The target is a hemerythrin-like domain-containing protein from Desulfurella: MSKLIDDLLKEHKKLFSLLDELHNIDKEGAREKLFESKNLFLMHLDKEDRFLYSKFDEAKSKGVNVEENVLKFKEEMEEISKDVVNFFDTYKKGITDKIQFARDFGKIYGMLKIRMIKEETQLYPVYEKHFG

The starting design is a 93-residue minibinder: SEEQRAQVEAIEELFEAGDDVLEKLPDELALKLALLLYKLPEFVSKGIDIKSVIEKLKALIERAKDADEEEREEIIEEADEIEEELEELEEAQ

Modelled complex:
Amino acid sequence: MSKLIDDLLKEHKKLFSLLDELHNIDKEGAREKLFESKNLFLMHLDKEDRFLYSKFDEAKSKGVNVEENVLKFKEEMEEISKDVVNFFDTYKKGITDKIQFARDFGKIYGMLKIRMIKEETQLYPVYEKHFG
Amino acid sequence: SEEQRAQVEAIEELFEAGDDVLEKLPDELALKLALLLYKLPEFVSKGIDIKSVIEKLKALIERAKDADEEEREEIIEEADEIEEELEELEEAQ
Repeated sequence: MSKLIDDLLKEHKKLFSLLDELHNIDKEGAREKLFESKNLFLMHLDKEDRFLYSKFDEAKSKGVNVEENVLKFKEEMEEISKDVVNFFDTYKKGITDKIQFARDFGKIYGMLKIRMIKEETQLYPVYEKHFG
Repeated sequence: SEEQRAQVEAIEELFEAGDDVLEKLPDELALKLALLLYKLPEFVSKGIDIKSVIEKLKALIERAKDADEEEREEIIEEADEIEEELEELEEAQ
């Protein structure tokens, strides 16, 4: 397993560790935890763009046949990231509607879990096959 | 795995279709079904086979679209049964 994929997998685990702490939202630290989670998420996306997707872009420009679904993975993450950033920004100043927060947080958590499964079972193996 | 991929795809479709239905439901019923739906990916990530649960929840959300108050009570009871099934599947692992 390459260092890049090992790092990305560790970031997945850390992100969900931070998100799991948000299940106890009645705590004063919720704003700090939301900010920390947002920053880790954005740094994770930046690392994928700079080191993972760039390798596929480089290979494609050289005429190497890489799987077409890699572009689809990138496009899907861009859509997910809009929803995730909007969630964090909605609650960055605090939580006043706990029921609405529970719905919004549950959705974001589920969406990210789906994305993690797809990256770990489909995207990261393709990277390792071609560049690992 | 192919089983995980199939379950993830089914859940994604249910997220998209279910959002429209859930927006139109009374808040308490919508929250109950939404929270159950949104926790499904975690079970798949653990390698637990929840195909039966996905199908049951899909059918339950479809029934909720036009449910009267009496049927909403039945749907809440069935959602509780689905949640119990998930707990049993997790414990059997």

The site is a helical stretch of the target, where hydrophobic I114 and I117 and the small G106 and G110 lie among basic R103, K107, K113 and K118. The binder meets it with helices 1 and 2. Below, residues numbered 99 and above belong to the target, and all others to the binder. Every structure and every effect on binding is computed, and none is measured.

## Design 1

Problem: What does K39->R + S45->E do in helix 2?

Solution: It is predicted to be beneficial. E45 keeps serine's packing against K113 and I117 and adds a salt bridge to K113, which probably outweighs its proximity to acidic E120. Position 39 has no stable target contact either way. This becomes the working design.

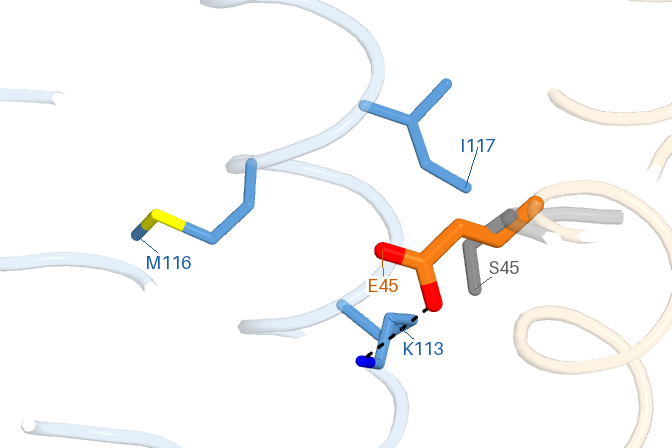
S45->E beside target K113, M116 and I117, with the old side chain gray, the new one orange and target residues blue. Dashes in these pictures mark polar contacts in a single prediction; the text follows the consensus of the predictions, so the two can differ.

## Design 2

Problem: What follows from E3->R + R5->M, early in helix 1?

Solution: The pair is predicted to be beneficial and is kept. R5 lay against Q122, while M5 also reaches K118, perhaps because an uncharged chain sits more comfortably beside lysine. Position 3 stays clear of the target.

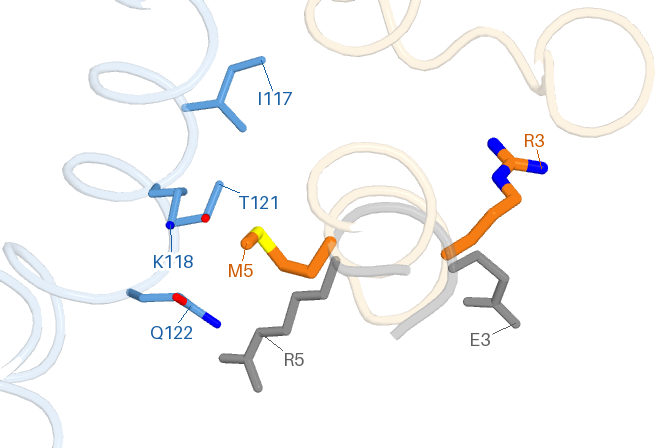
E3->R + R5->M with target I117, K118, T121 and Q122.

## Design 3

Problem: How does F15->Y + Y38->T, one substitution per binding helix, fare?

Solution: It is predicted to be strongly deleterious. F15 covered G110, M111 and I114, but Y15 retains only G110. Y38 lay against G106 and K107, and the short threonine loses K107. Either loss could be responsible.

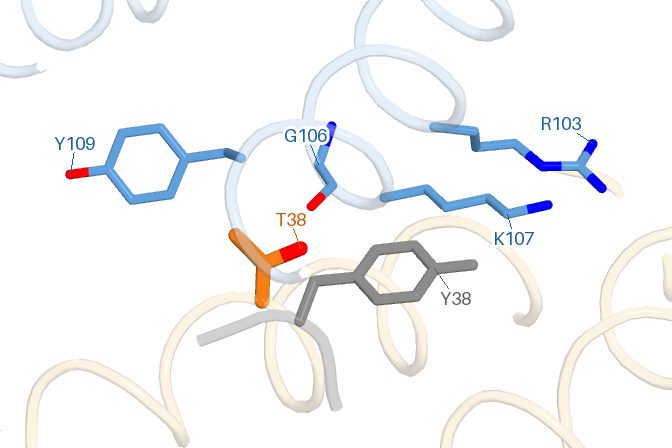
Y38->T with target R103, G106, K107 and Y109.

## Design 4

Problem: And I11->S + Y38->A, which shrinks two side chains?

Solution: A strongly deleterious effect is predicted. S11 rests on I114, which isoleucine only grazed, but A38 loses K107. Glycine has no side chain, so the surface around G106 may need a large partner to cover it.

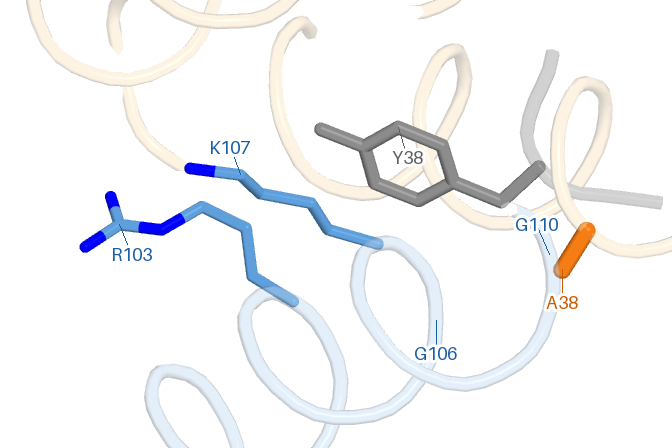
Y38->A with target R103, G106, K107 and G110.

## Design 5

Problem: What about Q4->F + E42->Q, in helices 1 and 2?

Solution: The prediction is deleterious. F4 keeps glutamine's contact with I117 and adds T121, while Q42 still lies against Y109. The contacts give no clear explanation, though position 42 loses its negative charge near a basic surface.

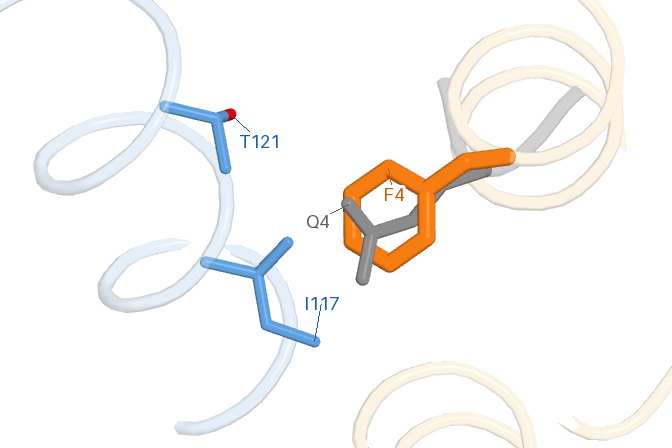
Q4->F with target I117 and T121.

## Design 6

Problem: What happens with a shorter acid and a larger ring, E12->D + Y38->W?

Solution: This is predicted to be strongly deleterious. D12 preserves the I114 contact and K118 salt bridge, and W38 adds R103 to G106 and K107. These contacts do not explain the result, but bulk at 38 is evidently no guarantee.

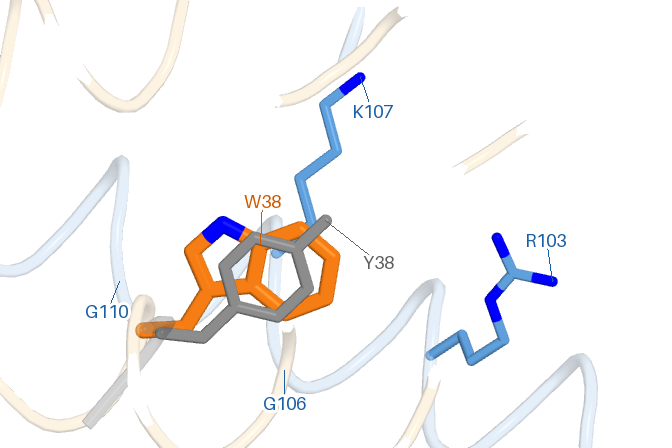
Y38->W with target R103, G106, K107 and G110.

## Design 7

Problem: How does helix 2 take Y38->Q + E42->G?

Solution: The pair is predicted to be strongly deleterious. Q38 loses K107, and G42 gives up Y109 and only brushes K113. Every replacement of Y38 has fared badly, suggesting a specific fit for tyrosine, although each came with another substitution.

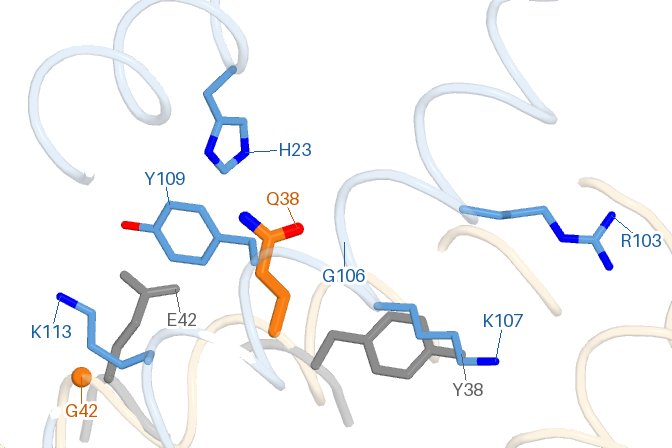
Y38->Q + E42->G with target R103, G106, K107, Y109 and K113.

## Design 8

Problem: What is the effect of F15->Y + E23->V + E42->H across both binding helices?

Solution: It is predicted to be deleterious. Y15 keeps G110 and I114 but again loses M111, so its hydroxyl may suit this nonpolar patch poorly. H42 loses Y109, and position 23 skims R103 as before.

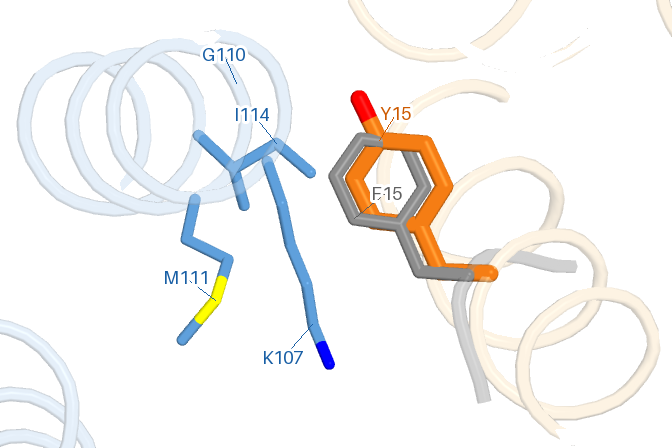
F15->Y with target K107, G110, M111 and I114.

## Design 9

Problem: What does F15->T + E23->K do in helix 1?

Solution: A deleterious effect is predicted. T15 loses all of phenylalanine's stable contacts, probably because it is too short. K23 only grazes R103, as glutamate did, but brings a like charge toward it.

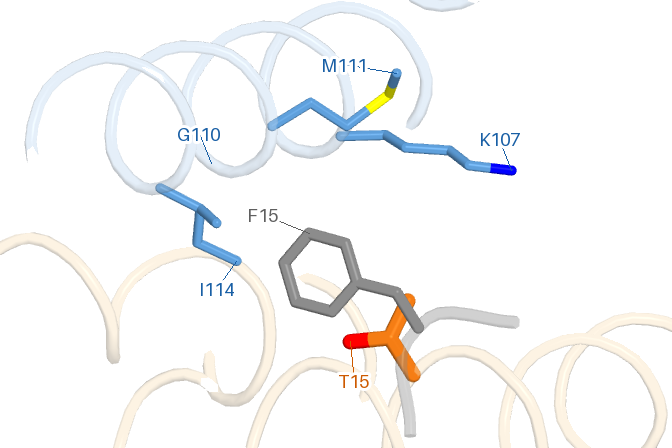
F15->T with target K107, G110, M111 and I114.

## Design 10

Problem: How does Q4->M + V8->L in helix 1, joined by R72->Y in helix 4, fare?

Solution: The trio is predicted to be beneficial and becomes the working design. M4 keeps I117, while L8 trades valine's I117 and K118 for I114 and I117, plausibly a better hydrophobic match. Position 72 remains away from the target. D27 and L31 also gain I99, and L31 gains A102, so the credit cannot be assigned.

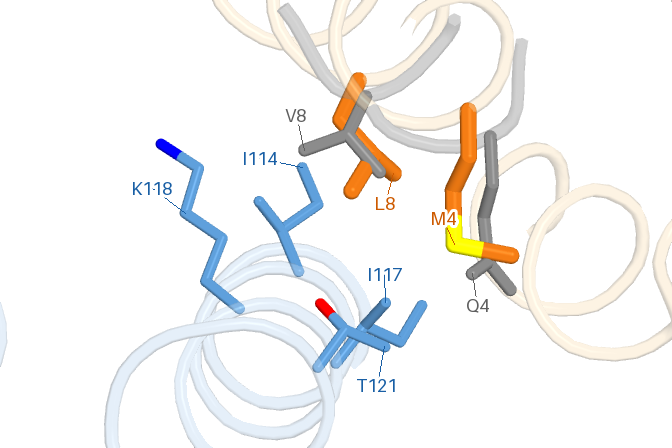
Q4->M + V8->L with target I114, I117, K118 and T121.

## Design 11

Problem: What follows from G18->A + A34->V + E42->D, across helices 1 and 2?

Solution: This is predicted to be deleterious. V34 presses on R103, which alanine only brushed, and D42 exchanges Y109 for a salt bridge with K113. Position 18 has no stable target contact. The contacts leave the cause unclear.

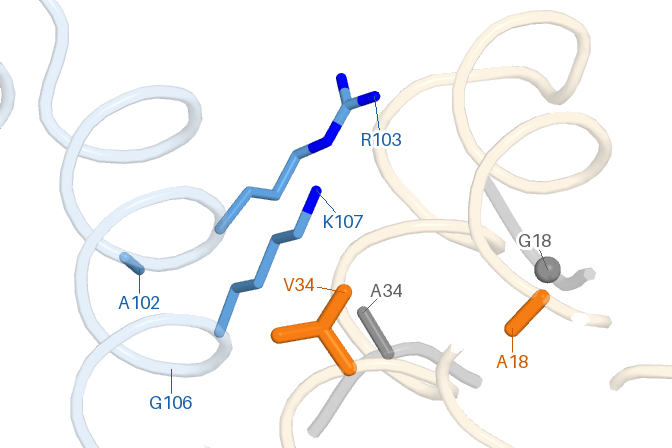
G18->A + A34->V with target A102, R103, G106 and K107.

## Design 12

Problem: What if E42->D + K58->N pairs that aspartate with a helix 3 substitution?

Solution: The result is predicted to be neutral, and the working design stands. D42 again swaps Y109 for the K113 salt bridge, apparently an even trade, and position 58 stays off the interface. This points to G18->A or A34->V in design 11.

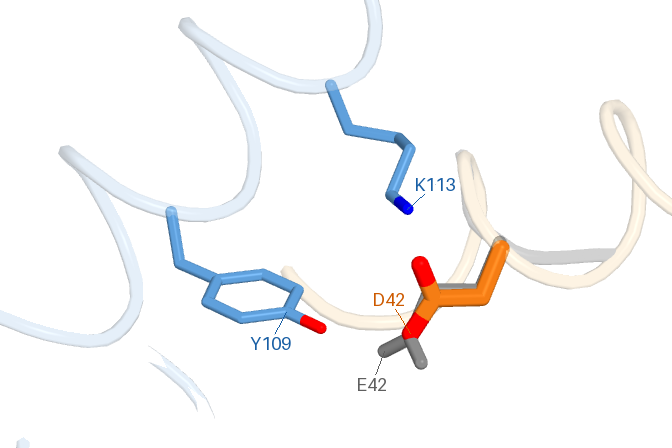
E42->D with target Y109 and K113.

## Design 13

Problem: And L22->K + E28->Q + A30->G, where helix 1 gives way to helix 2?

Solution: The prediction is deleterious. Positions 22 and 30 still only graze R103, and 28 grazes I99, so contacts do not explain it. Lysine near arginine, or a helix loosened by glycine, might.

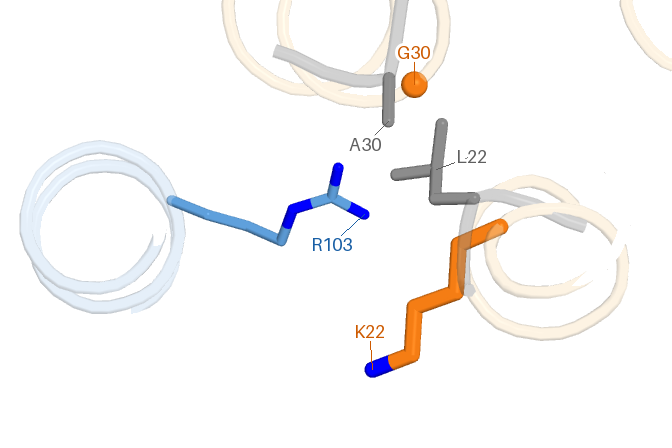
L22->K + A30->G with target R103.

## Design 14

Problem: What does A34->V + S52->G do in helices 2 and 3?

Solution: It is predicted to be deleterious. V34 again presses on R103, while M4 loses I117 and L8 loses I114. Position 52 has no stable target contact. Valine may nudge the binder out of place, though neither design containing it isolates it.

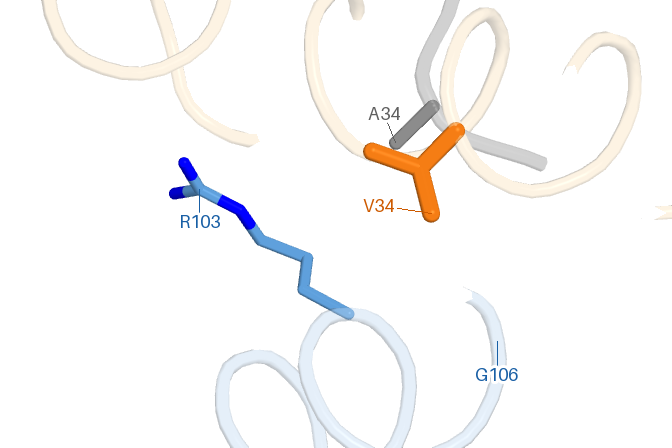
A34->V with target R103 and G106.

## Design 15

Problem: How does helix 2 take L31->F + E45->V?

Solution: A strongly deleterious effect is predicted. F31 meets I99 and A102 as leucine did. V45 still touches K113 and I117 but loses the salt bridge. Together with design 1, this suggests that the charge at 45 matters, though the ring at 31 may contribute.

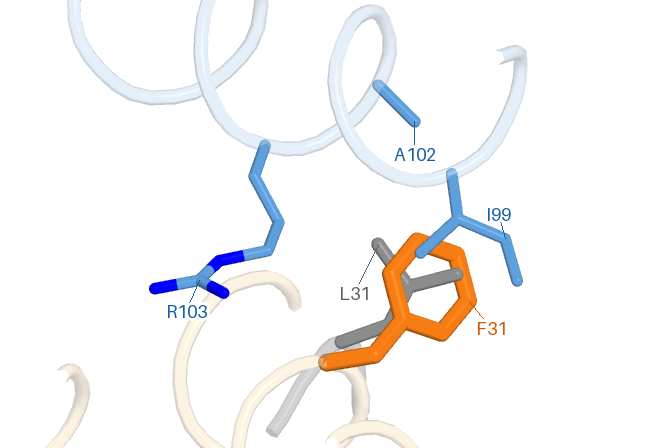
L31->F with target I99, A102 and R103.

## Design 16

Problem: What about A30->S + E42->D, both in helix 2?

Solution: The pair is predicted to be neutral and is not kept. S30 skims R103 as alanine did, and D42 repeats its trade of Y109 for K113. Even a new salt bridge from D27 to R103 brings no net gain.

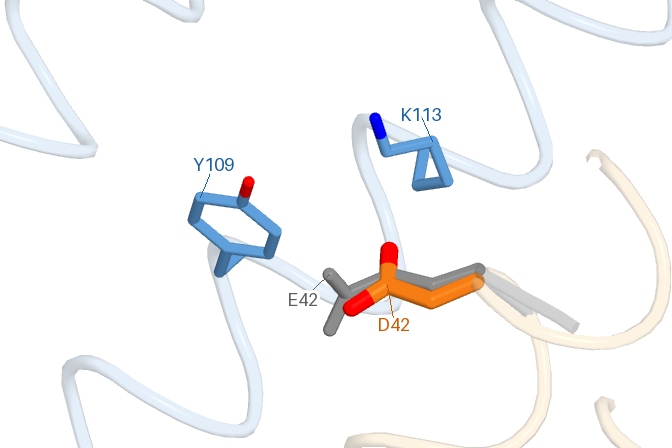
E42->D with target Y109 and K113.

## Design 17

Problem: What follows from L8->V + E23->Q + E42->W, across both binding helices?

Solution: This is predicted to be deleterious. V8 trades I114 for K118, Q23 loses the salt bridge that E23 makes with R103 in the working design, and W42 keeps only a glancing touch on Y109. Any of these could matter.

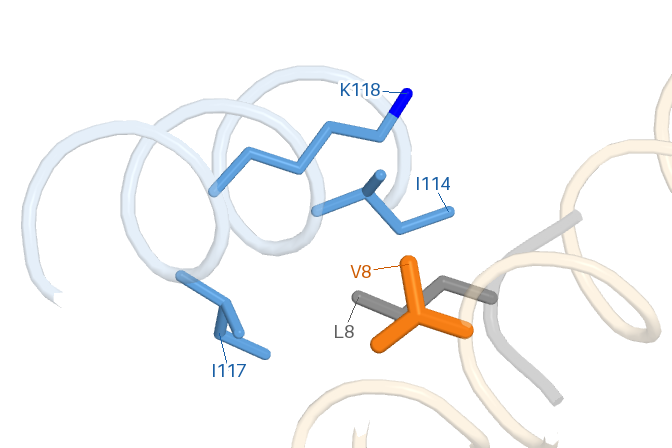
L8->V with target I114, I117 and K118.

## Design 18

Problem: How do two rings, M4->Y + E28->F, fare in helices 1 and 2?

Solution: They are predicted to be deleterious. Y4 loses I117, F28 loses glutamate's faint touch on I99, and L31 comes away from I99 and A102. Both ends of the interface appear to loosen.

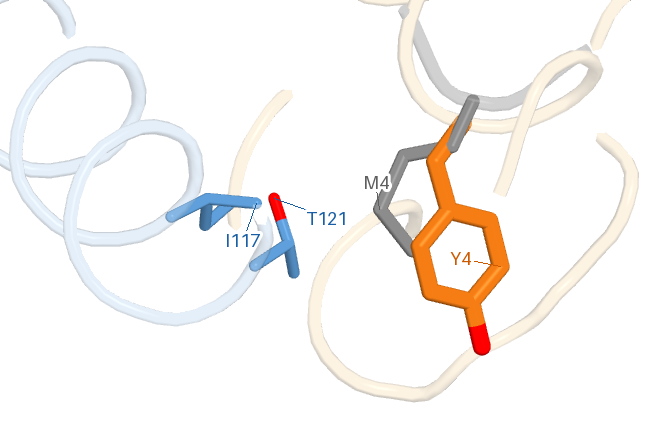
M4->Y with target I117 and T121.

## What the target wants

The best is design 10, predicted to bind far better than the start, with a confidently modelled interface. It carries E3->R + Q4->M + R5->M + V8->L + K39->R + S45->E + R72->Y.

Its sequence is: SERMMAQLEAIEELFEAGDDVLEKLPDELALKLALLLYRLPEFVEKGIDIKSVIEKLKALIERAKDADEEEYEEIIEEADEIEEELEELEEAQ

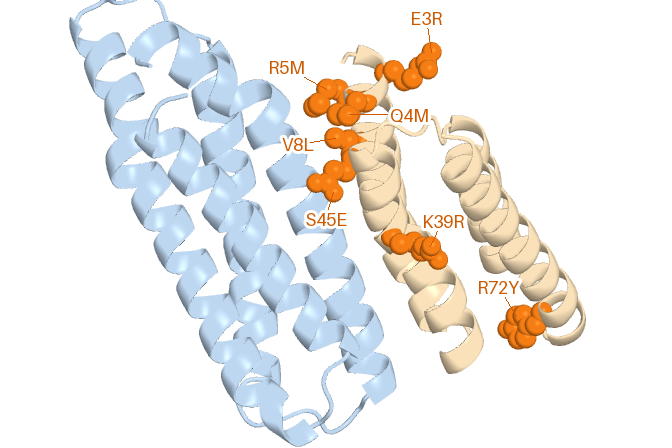
The final complex, with the target pale blue, the binder pale orange and side chains that differ from the start as orange spheres.

The predictions favor a hydrophobic center flanked by acids, with the caution that no substitution was tried alone. F15 covers G110, M111 and I114, and Y38 lies over G106 and K107. P41, never varied, sits against G110, K113 and I114. Flexible nonpolar chains suit the ends: M4, M5 and L8 around the stretch from I114 to Q122, and L31 against I99 and A102.

The target's basic residues take acidic partners in the model: E12 with K118, D19 with K107, E23 with R103 and E45 with K113. Position 42 accepts glutamate or aspartate about equally.

The predictions argue against replacing F15 or Y38, even with another aromatic, and against removing the acids at 23, 42 or 45. Designs with rings at 4, valine at 34 or new glycines in the helices also fare worse, even when they add contacts.